# A nanobody against the strand and helix of an anti-sigma factor antagonist

This site asks a binder to meet three kinds of chemistry at once: a strand with backbone groups available for hydrogen bonding, a nonpolar patch beside it, and a helix bearing both positive and negative charges. The target is an anti-sigma factor antagonist from Planctomycetota, possibly one domain of the protein, and the binder is a 115-residue nanobody. All structures and outcomes here are model predictions, and none comes from an experiment.

Target sequence: MGPGASTALVEAVGDIDMQRSADFQRGLMEVLDRRPRQIVVDLSGVAYMDSSGVASLVKLLARVRREKIGLRLAGLTSRVRSVFEITRLDSVFDIFGSAQEALQP

Starting nanobody: QVQLQESGGGLVQAGGSLRLSCAVSGIIFSDAIMYWYRQAPGKQRELVAIIINDILKIYADSAKGRFTISRDNTKNTVYLQMDNLKPEDTAVYYCNAKDPRGSYWGQGTQVTVSS

Predicted structure:
């Protein structure tokens, strides 16, 4: 119930598609419920993401903006980055090359 | 009857490593979100890590870079690998499971890190 760590690191592994998007979204909401100051989502283990996974991240973005929580994405693989570029989401998110880079102040 | 049993705690020198285990019974393990918390003397319980299925691991600031949560679905067991331990990591570590019916706690395992 009280505040968790000031920065929460979320590591995702595997494809985020229709079958797994519910668990992905549930995890993102678990992080939000702990009211961190910043969230880093490490996507380096994610080779593929469809529209359901993207929608989960967009929902997260809306929530963090409203709640004034920092959000950084890291390690986008080439296929995932292409999805972000096609949808213009690469200009909307704060994206880093690696989780280690994104965890720096 | 849901049971969570932590093990693997003990006394370790600073810089050392420990692996905690939490064996779970009485729930459908794949449906549960698994958590590690810790509570140092005189302090509030704090989250350490969360694992959701095999695909999502979440770490609090105090744990990132040093601790790793994992699970073995064949043994219904969740683990916390703790590396580069520091005296401030001294605490009772608790396993917690949450499913649609509720939230369930283990009794805890003591970790003591000496300088």
């Amino acid at each position: 119930m009280g505040p968790g760590a000031s920065t929460a690191l979320v590591e995702a592994v595997g494809d985020i598609d229709m079958q797994r998007s519910a668990d992905f979204q549930r995890g993102l909401m678990e992080v939000l419920d702990r009211r961190p100051r910043q969230i880093v989502v490490d996507l380096s283990g994610v080779a593929y993401m469809d529209s359901s996974g993207v929608a989960s991240l967009v929902k997260l973005l809306a929530r963090v903006r409203r709640e004034k929580i920092g959000l950084r994405l890291a390690g986008l693989t080439s296929r995932v980055r292409s999805v972000f570029e096609i949808t213009r989401l690469d200009s909307v998110f704060d994206i880093f090359g690696s989780a280690q880079e994104a965890l720096q102040p | 009857q849901v049971q969570l049993q932590e093990s693997g705690g003990g006394l370790v020198q600073a810089g050392g490593s420990l692996r905690l285990s939490c064996a779970v019974s009485g729930i459908i393990f794949s449906d549960a979100i698994m958590y590690w918390y810790r509570q140092a003397p005189g302090k509030q319980r704090e989250l350490v890590a969360i694992i959701i299925n095999d695909i999502l691991k979440i770490y609090a600031d105090s744990a990132k870079g040093r601790f790793t949560i994992s699970r073995d679905n064949t043994k219904n067991t969740v683990y916390l690998q703790m590396d580069n331990l520091k005296p401030e990591d001294t605490a009772v570590y608790y396993c917690n499971a949450k499913d649609p019916r509720g939230s369930y706690w283990g009794q805890g395992t003591q970790v003591t890190v000496s300088s």

Numbering is sequential along each chain and follows no antibody scheme. In the starting model, the nanobody's CDR2 lies along the target's strand, with backbone hydrogen bonds to Leu9, Glu11 and Val13. CDR1, CDR3 and several framework residues face the target's helix around Glu30 and Arg34. Each trial applies one or two swaps to the incumbent, the best design so far, and is judged against it.

## CDR1 and CDR2 across the helix and strand

Trial 1 puts leucine in place of Tyr35, a CDR1 residue that packs against the target's Glu30 and hydrogen-bonds to it. The swap is predicted to be severely damaging, and the model finds no reliable placement for the binder. Leucine has neither the hydroxyl nor the reach of tyrosine, which may explain the loss.

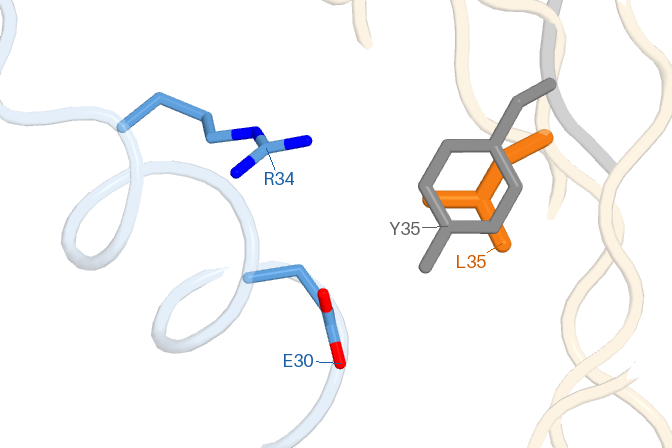
Leucine in place of Tyr35 near the target's Glu30 and Arg34, with the old side chain gray, the new one orange and target residues blue. Throughout, dashed lines are the polar contacts of just the one model drawn; the discussion ignores those that don't recur across predictions.

Trial 2 combines leucine in place of Ile58 with tryptophan in place of Tyr59, both in CDR2. Ile58 rests on the target's Val10, Gly27 and Val31, while Tyr59 bonds backbone to backbone with Leu9 and lies against Glu11. The pair is far inferior by the score. Leu58 gains Ala8 but leaves Gly27, and Trp59 keeps the backbone bond but leaves Glu11. Either change in packing could be responsible.

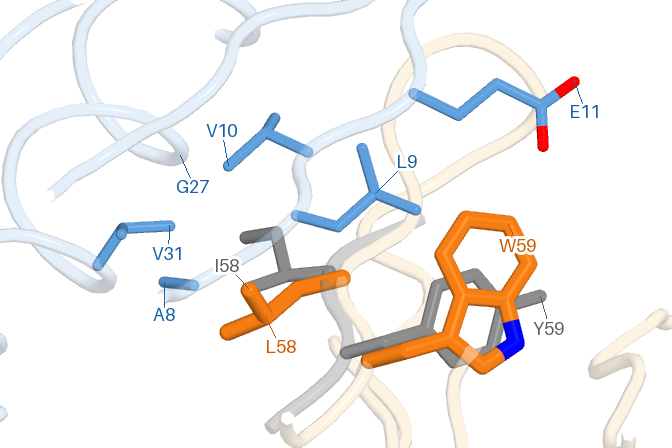
Leucine in place of Ile58 and tryptophan in place of Tyr59, with the target's Ala8 to Glu11, Gly27 and Val31.

Trial 3 places glycine in place of Asn53, a CDR2 residue hydrogen-bonded to the target's Asp23. This swap is predicted to stabilize the complex, and the design becomes the incumbent. Gly53 hardly reaches Asp23, but the binder's Asp54 now forms a salt bridge with the target's Arg20, and its Ile55 meets the target's Ile16. Glycine permits backbone angles that other residues resist, so it probably lets the loop settle into contacts worth more than the lost bond.

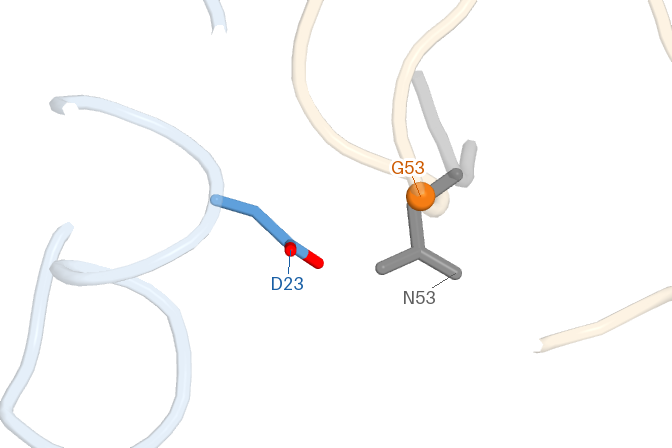
Glycine in place of Asn53, with the target's Asp23.

Trial 4 has glutamate in place of Ile33, which lies in CDR1 against the target's Arg26. The swap is predicted to be tolerated, with no real gain, and the incumbent stays. Glu33 forms a salt bridge with Arg26 but also sits near the target's Glu30, so attraction and repulsion may roughly cancel.

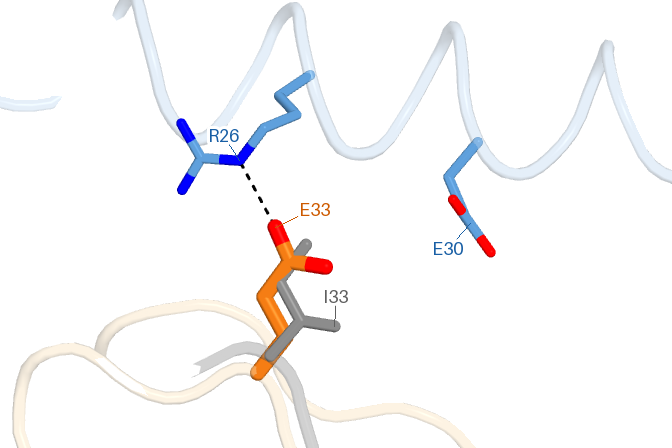
Glutamate in place of Ile33, with the target's Arg26 and Glu30.

Trial 5 pairs valine in place of Ile52 with tryptophan in place of Tyr59. Ile52, in CDR2, covers Asp23, Arg26 and Gly27 on the target's helix, and Tyr59 now packs against Leu9 as well as Glu11. The design scores about level with the incumbent and is not kept. Val52 gives up Arg26, while Trp59 preserves the tyrosine's packing and backbone bond. Tryptophan can evidently fit here, which shifts suspicion for trial 2 toward Leu58.

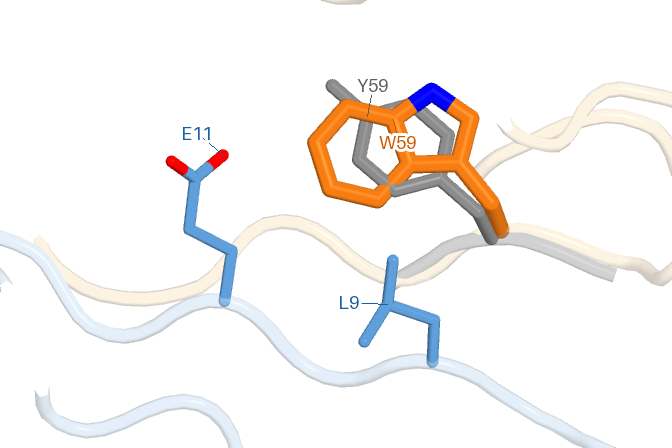
Tryptophan in place of Tyr59, with the target's Leu9 and Glu11.

Trial 6 introduces leucine in place of Ile33, beside the target's Arg26, and leucine in place of Ile58, over Val10, Gly27 and Val31. The result is a much poorer predicted binder. Leu33 retains Arg26 and adds Glu30, but Leu58 touches only Ala8. The binder's Ile55 gains Phe24, while its Tyr59 loses the backbone bond to Leu9 and its Lys64 leaves Leu103. Both designs with Leu58 fare badly, suggesting that isoleucine's branch close to the backbone suits this strand pairing, though the swap is never tested alone.

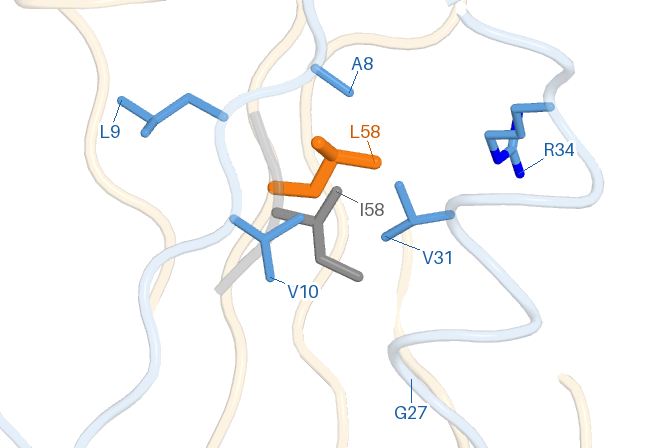
Leucine in place of Ile58, with the target's Ala8, Leu9, Val10, Gly27, Val31 and Arg34.

## The nonpolar patch between strand and helix

Trial 7 takes valine in place of Ile52, at the target's Asp23, Arg26 and Gly27, with phenylalanine in place of Leu56. This CDR2 leucine sits among the target's Val10, Ala12, Phe24 and Gly27. The design is predicted to bind worse. Both new residues keep the old contacts and Phe56 adds Leu28, while the binder's Ile55 trades Ile16 for Val13. Since Val52 appears harmless in trial 5, the likelier cause is a ring too bulky for the patch, nudging the loop aside.

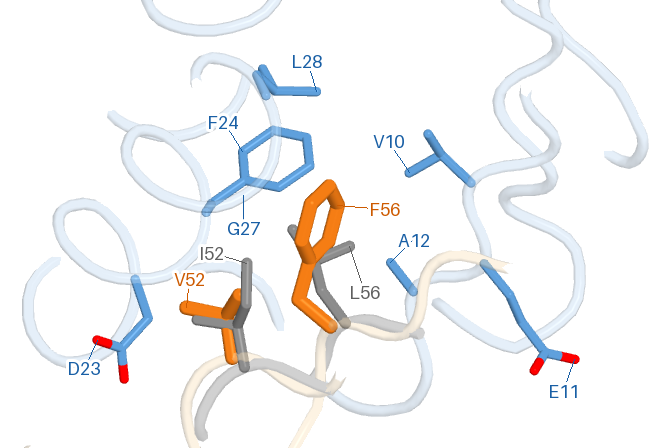
Phenylalanine in place of Leu56 and valine in place of Ile52, with the target's Val10 to Ala12, Asp23, Phe24, Gly27 and Leu28.

Trial 8 uses glutamine in place of Ile33, which touches the target's Arg26, and tyrosine in place of Leu56, which occupies the nonpolar patch. Together they are predicted to destabilize the complex greatly, and no dependable binding arrangement emerges. Tyrosine would bring both bulk and a hydroxyl into a greasy space, but a contribution from Gln33 cannot be excluded.

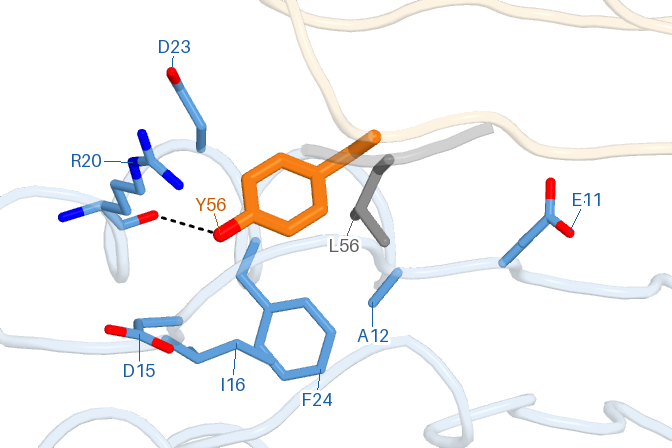
Tyrosine in place of Leu56, with the target's Glu11, Ala12, Asp15, Ile16, Arg20, Asp23 and Phe24.

Trial 9 tests valine in place of Leu56 alone, again at the target's Val10, Ala12, Phe24 and Gly27. Predicted binding is essentially unchanged, so leucine remains. Val56 touches only Phe24, and the binder's Ile55 picks up Val13. The patch seems to accept underfilling more readily than overfilling.

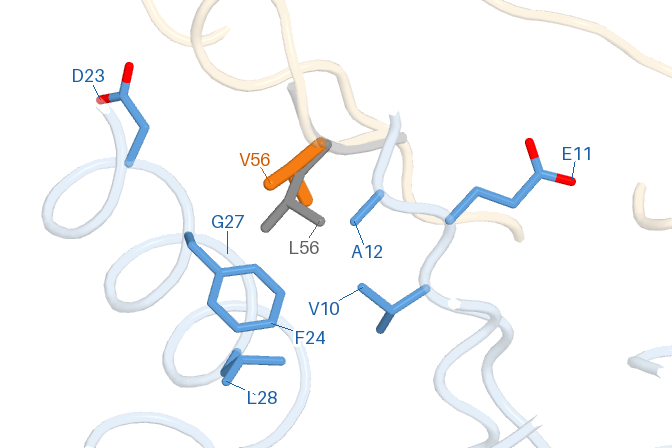
Valine in place of Leu56, with the target's Val10 to Ala12, Asp23, Phe24, Gly27 and Leu28.

Trial 10 joins histidine in place of Tyr35, the hydrogen-bond partner of the target's Glu30, to tyrosine in place of Leu56 in the nonpolar patch. The combination is predicted to be highly damaging, and the binder's position becomes uncertain. Histidine may be too short to replace the tyrosine, and Tyr56 may crowd the patch, but the two effects cannot be separated.

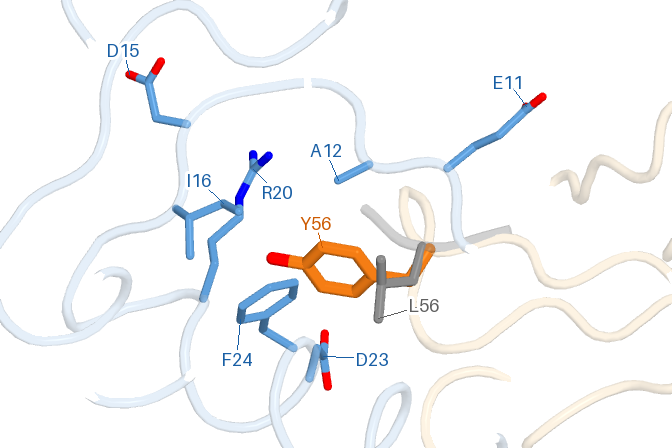
Tyrosine in place of Leu56, with the target's Glu11, Ala12, Asp15, Ile16, Arg20, Asp23 and Phe24.

## The charged face of the helix

Trial 11 sets asparagine in place of Tyr35, whose side chain packs against and bonds to the target's Glu30. This design is predicted to bind far worse. Asn35 loses Glu30 and only grazes Arg34. Taken with the leucine and histidine variants, this suggests that neither greasiness nor polarity is enough: the position seems to need a long ring that delivers a donor to the carboxylate.

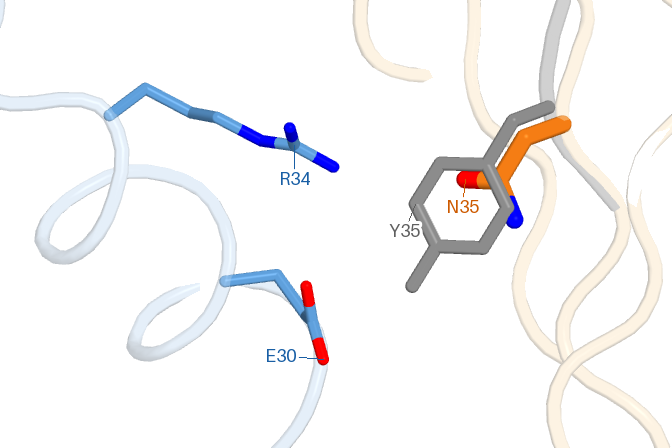
Asparagine in place of Tyr35, with the target's Glu30 and Arg34.

Trial 12 puts arginine in place of Lys98, the CDR3 residue that forms a salt bridge with the target's Glu30. The score barely moves, and lysine is retained. Arg98 makes the same bridge, so the positive charge probably matters more than the group that carries it.

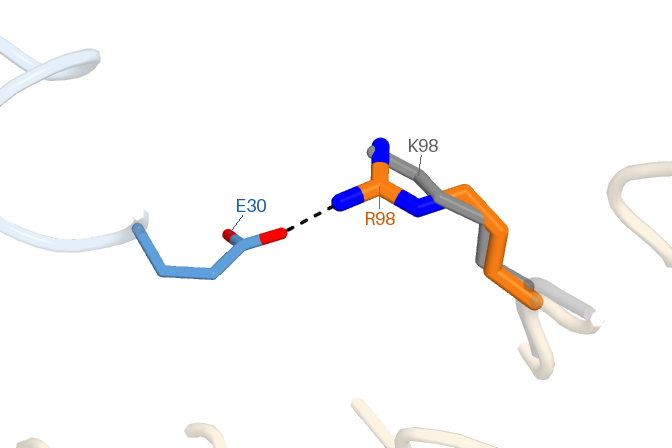
Arginine in place of Lys98, with the target's Glu30.

Trial 13 combines asparagine in place of Asp31, a CDR1 residue that only brushes the target's Arg26, with leucine in place of Ile52, which covers Asp23, Arg26 and Gly27. The pair is predicted to be tolerated but does not displace the incumbent. Asn31 stays peripheral, and Leu52 lets go of Gly27. The binder's Asp54 gains a backbone hydrogen bond to Arg20 as its Ile55 loses Ile16, small changes that may offset each other.

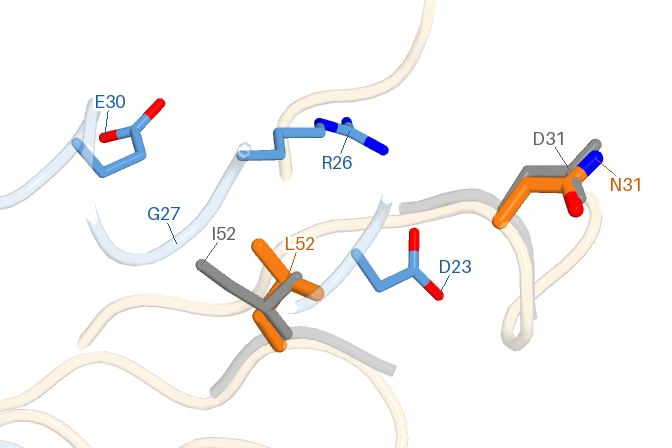
Leucine in place of Ile52 and asparagine in place of Asp31, with the target's Asp23, Arg26, Gly27 and Glu30.

## The paired strands and the helix beside them

Trial 14 carries leucine in place of Ile52, on the target's helix, and leucine in place of Tyr59, which lies against Leu9 and Glu11 and bonds to the Leu9 backbone. By the score, the design is greatly inferior, and the model cannot place it with confidence. Leu52 is accommodated in trial 13, so Leu59 is the stronger suspect. A broad ring may be needed to steady this end of the strand pairing.

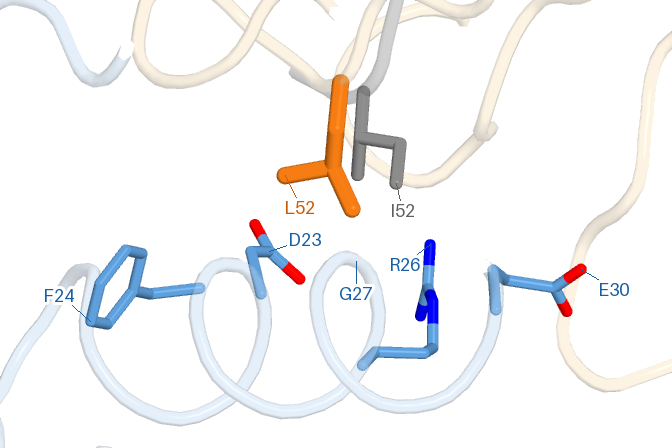
Leucine in place of Ile52, with the target's Asp23, Phe24, Arg26, Gly27 and Glu30.

Trial 15 has glutamate in place of Asp31, which makes only glancing contact with the target's Arg26. The swap is predicted to be neutral and is not carried forward. Glu31 remains just as marginal, as expected for a position at the rim of the interface.

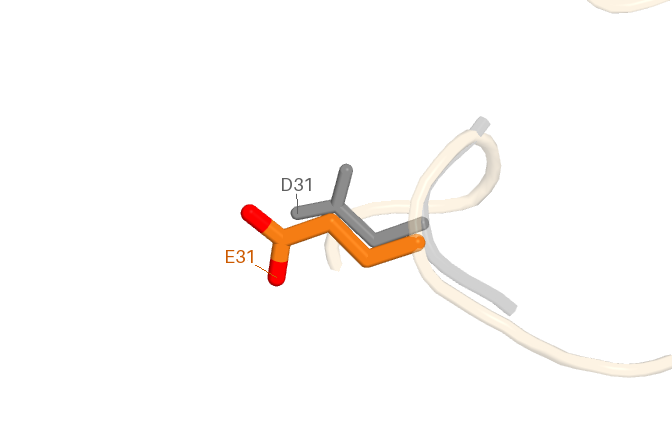
Glutamate in place of Asp31, with no target residue near enough to be drawn.

Trial 16 couples valine in place of Ile52, over the target's Asp23, Arg26 and Gly27, with arginine in place of Lys57, a CDR2 residue whose backbone bonds to that of Glu11. The pair is predicted to be advantageous, and this design becomes the incumbent. Val52 releases Arg26, Arg57 keeps the backbone bond, and the binder's Ile55 gains Gly14. These contacts do not clearly explain the improvement. Val52 brings no gain in its earlier pairings, which hints at Arg57, but neither swap is tested alone.

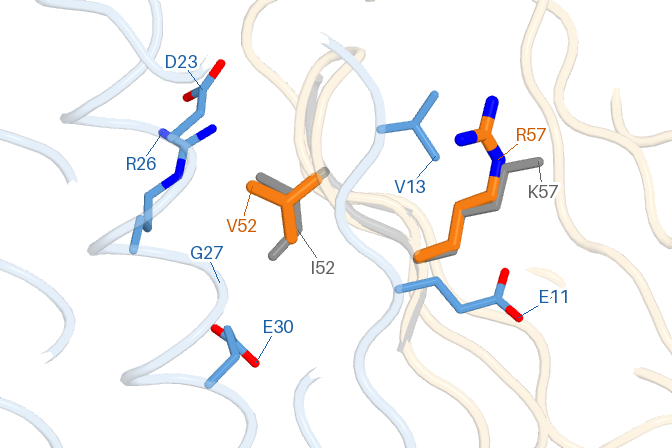
Valine in place of Ile52 and arginine in place of Lys57, with the target's Glu11, Val13, Asp23, Arg26, Gly27 and Glu30.

Trial 17 tries histidine in place of Tyr59, which packs against the target's Glu11 and bonds to the Leu9 backbone. This variant is a poorer predicted binder and is set aside. The His59 backbone bonds to the target's Met1 instead. Contacts also lapse between the binder's Ile33, Ile58 and Asp61 and the target's Glu30, Gly27 and Ser6, respectively. The smaller, more polar ring may fail to hold the strand in position as tyrosine and tryptophan can.

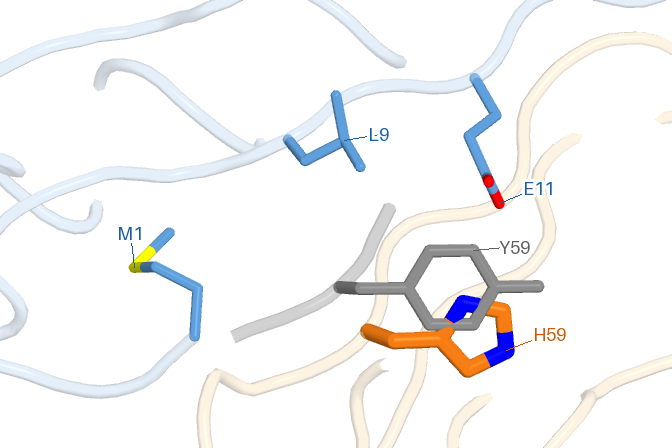
Histidine in place of Tyr59, with the target's Met1, Leu9 and Glu11.

## The whole interface

The best design is that of trial 16, with valine in place of Ile52, glycine in place of Asn53 and arginine in place of Lys57. It is predicted to bind far better than the starting nanobody, and its interface is modelled with confidence.

Final nanobody: QVQLQESGGGLVQAGGSLRLSCAVSGIIFSDAIMYWYRQAPGKQRELVAIIVGDILRIYADSAKGRFTISRDNTKNTVYLQMDNLKPEDTAVYYCNAKDPRGSYWGQGTQVTVSS

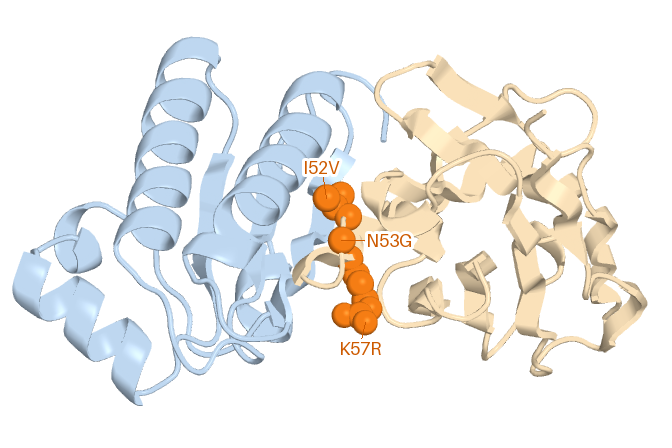
The final complex, with the target pale blue, the binder pale orange and the side chains that differ from the start as orange spheres.

The predictions favor a binder whose Ile55, Arg57 and Tyr59 pair through their backbones with the target's Val13, Glu11 and Leu9. Along this stretch they favor a large aromatic ring at binder position 59, isoleucine at 58 and a modest aliphatic side chain at 56. Glycine at 53 appears to help Asp54 reach the target's Arg20, and valine at 52 with arginine at 57 is favored as a pair.

On the target's helix, Glu30 is best served in these models by the binder's Tyr35 and a positive charge at 98. The binder's Tyr37, Leu47 and Ile50 meet Arg34, though none is varied. Binder position 31 is permissive, and an acid at 33 brings no net benefit.

The predictions argue most directly against shortening Tyr35 or putting histidine at 59. On the less direct evidence of paired swaps, they also argue against aromatic rings at 56 and leucine at 58 or 59.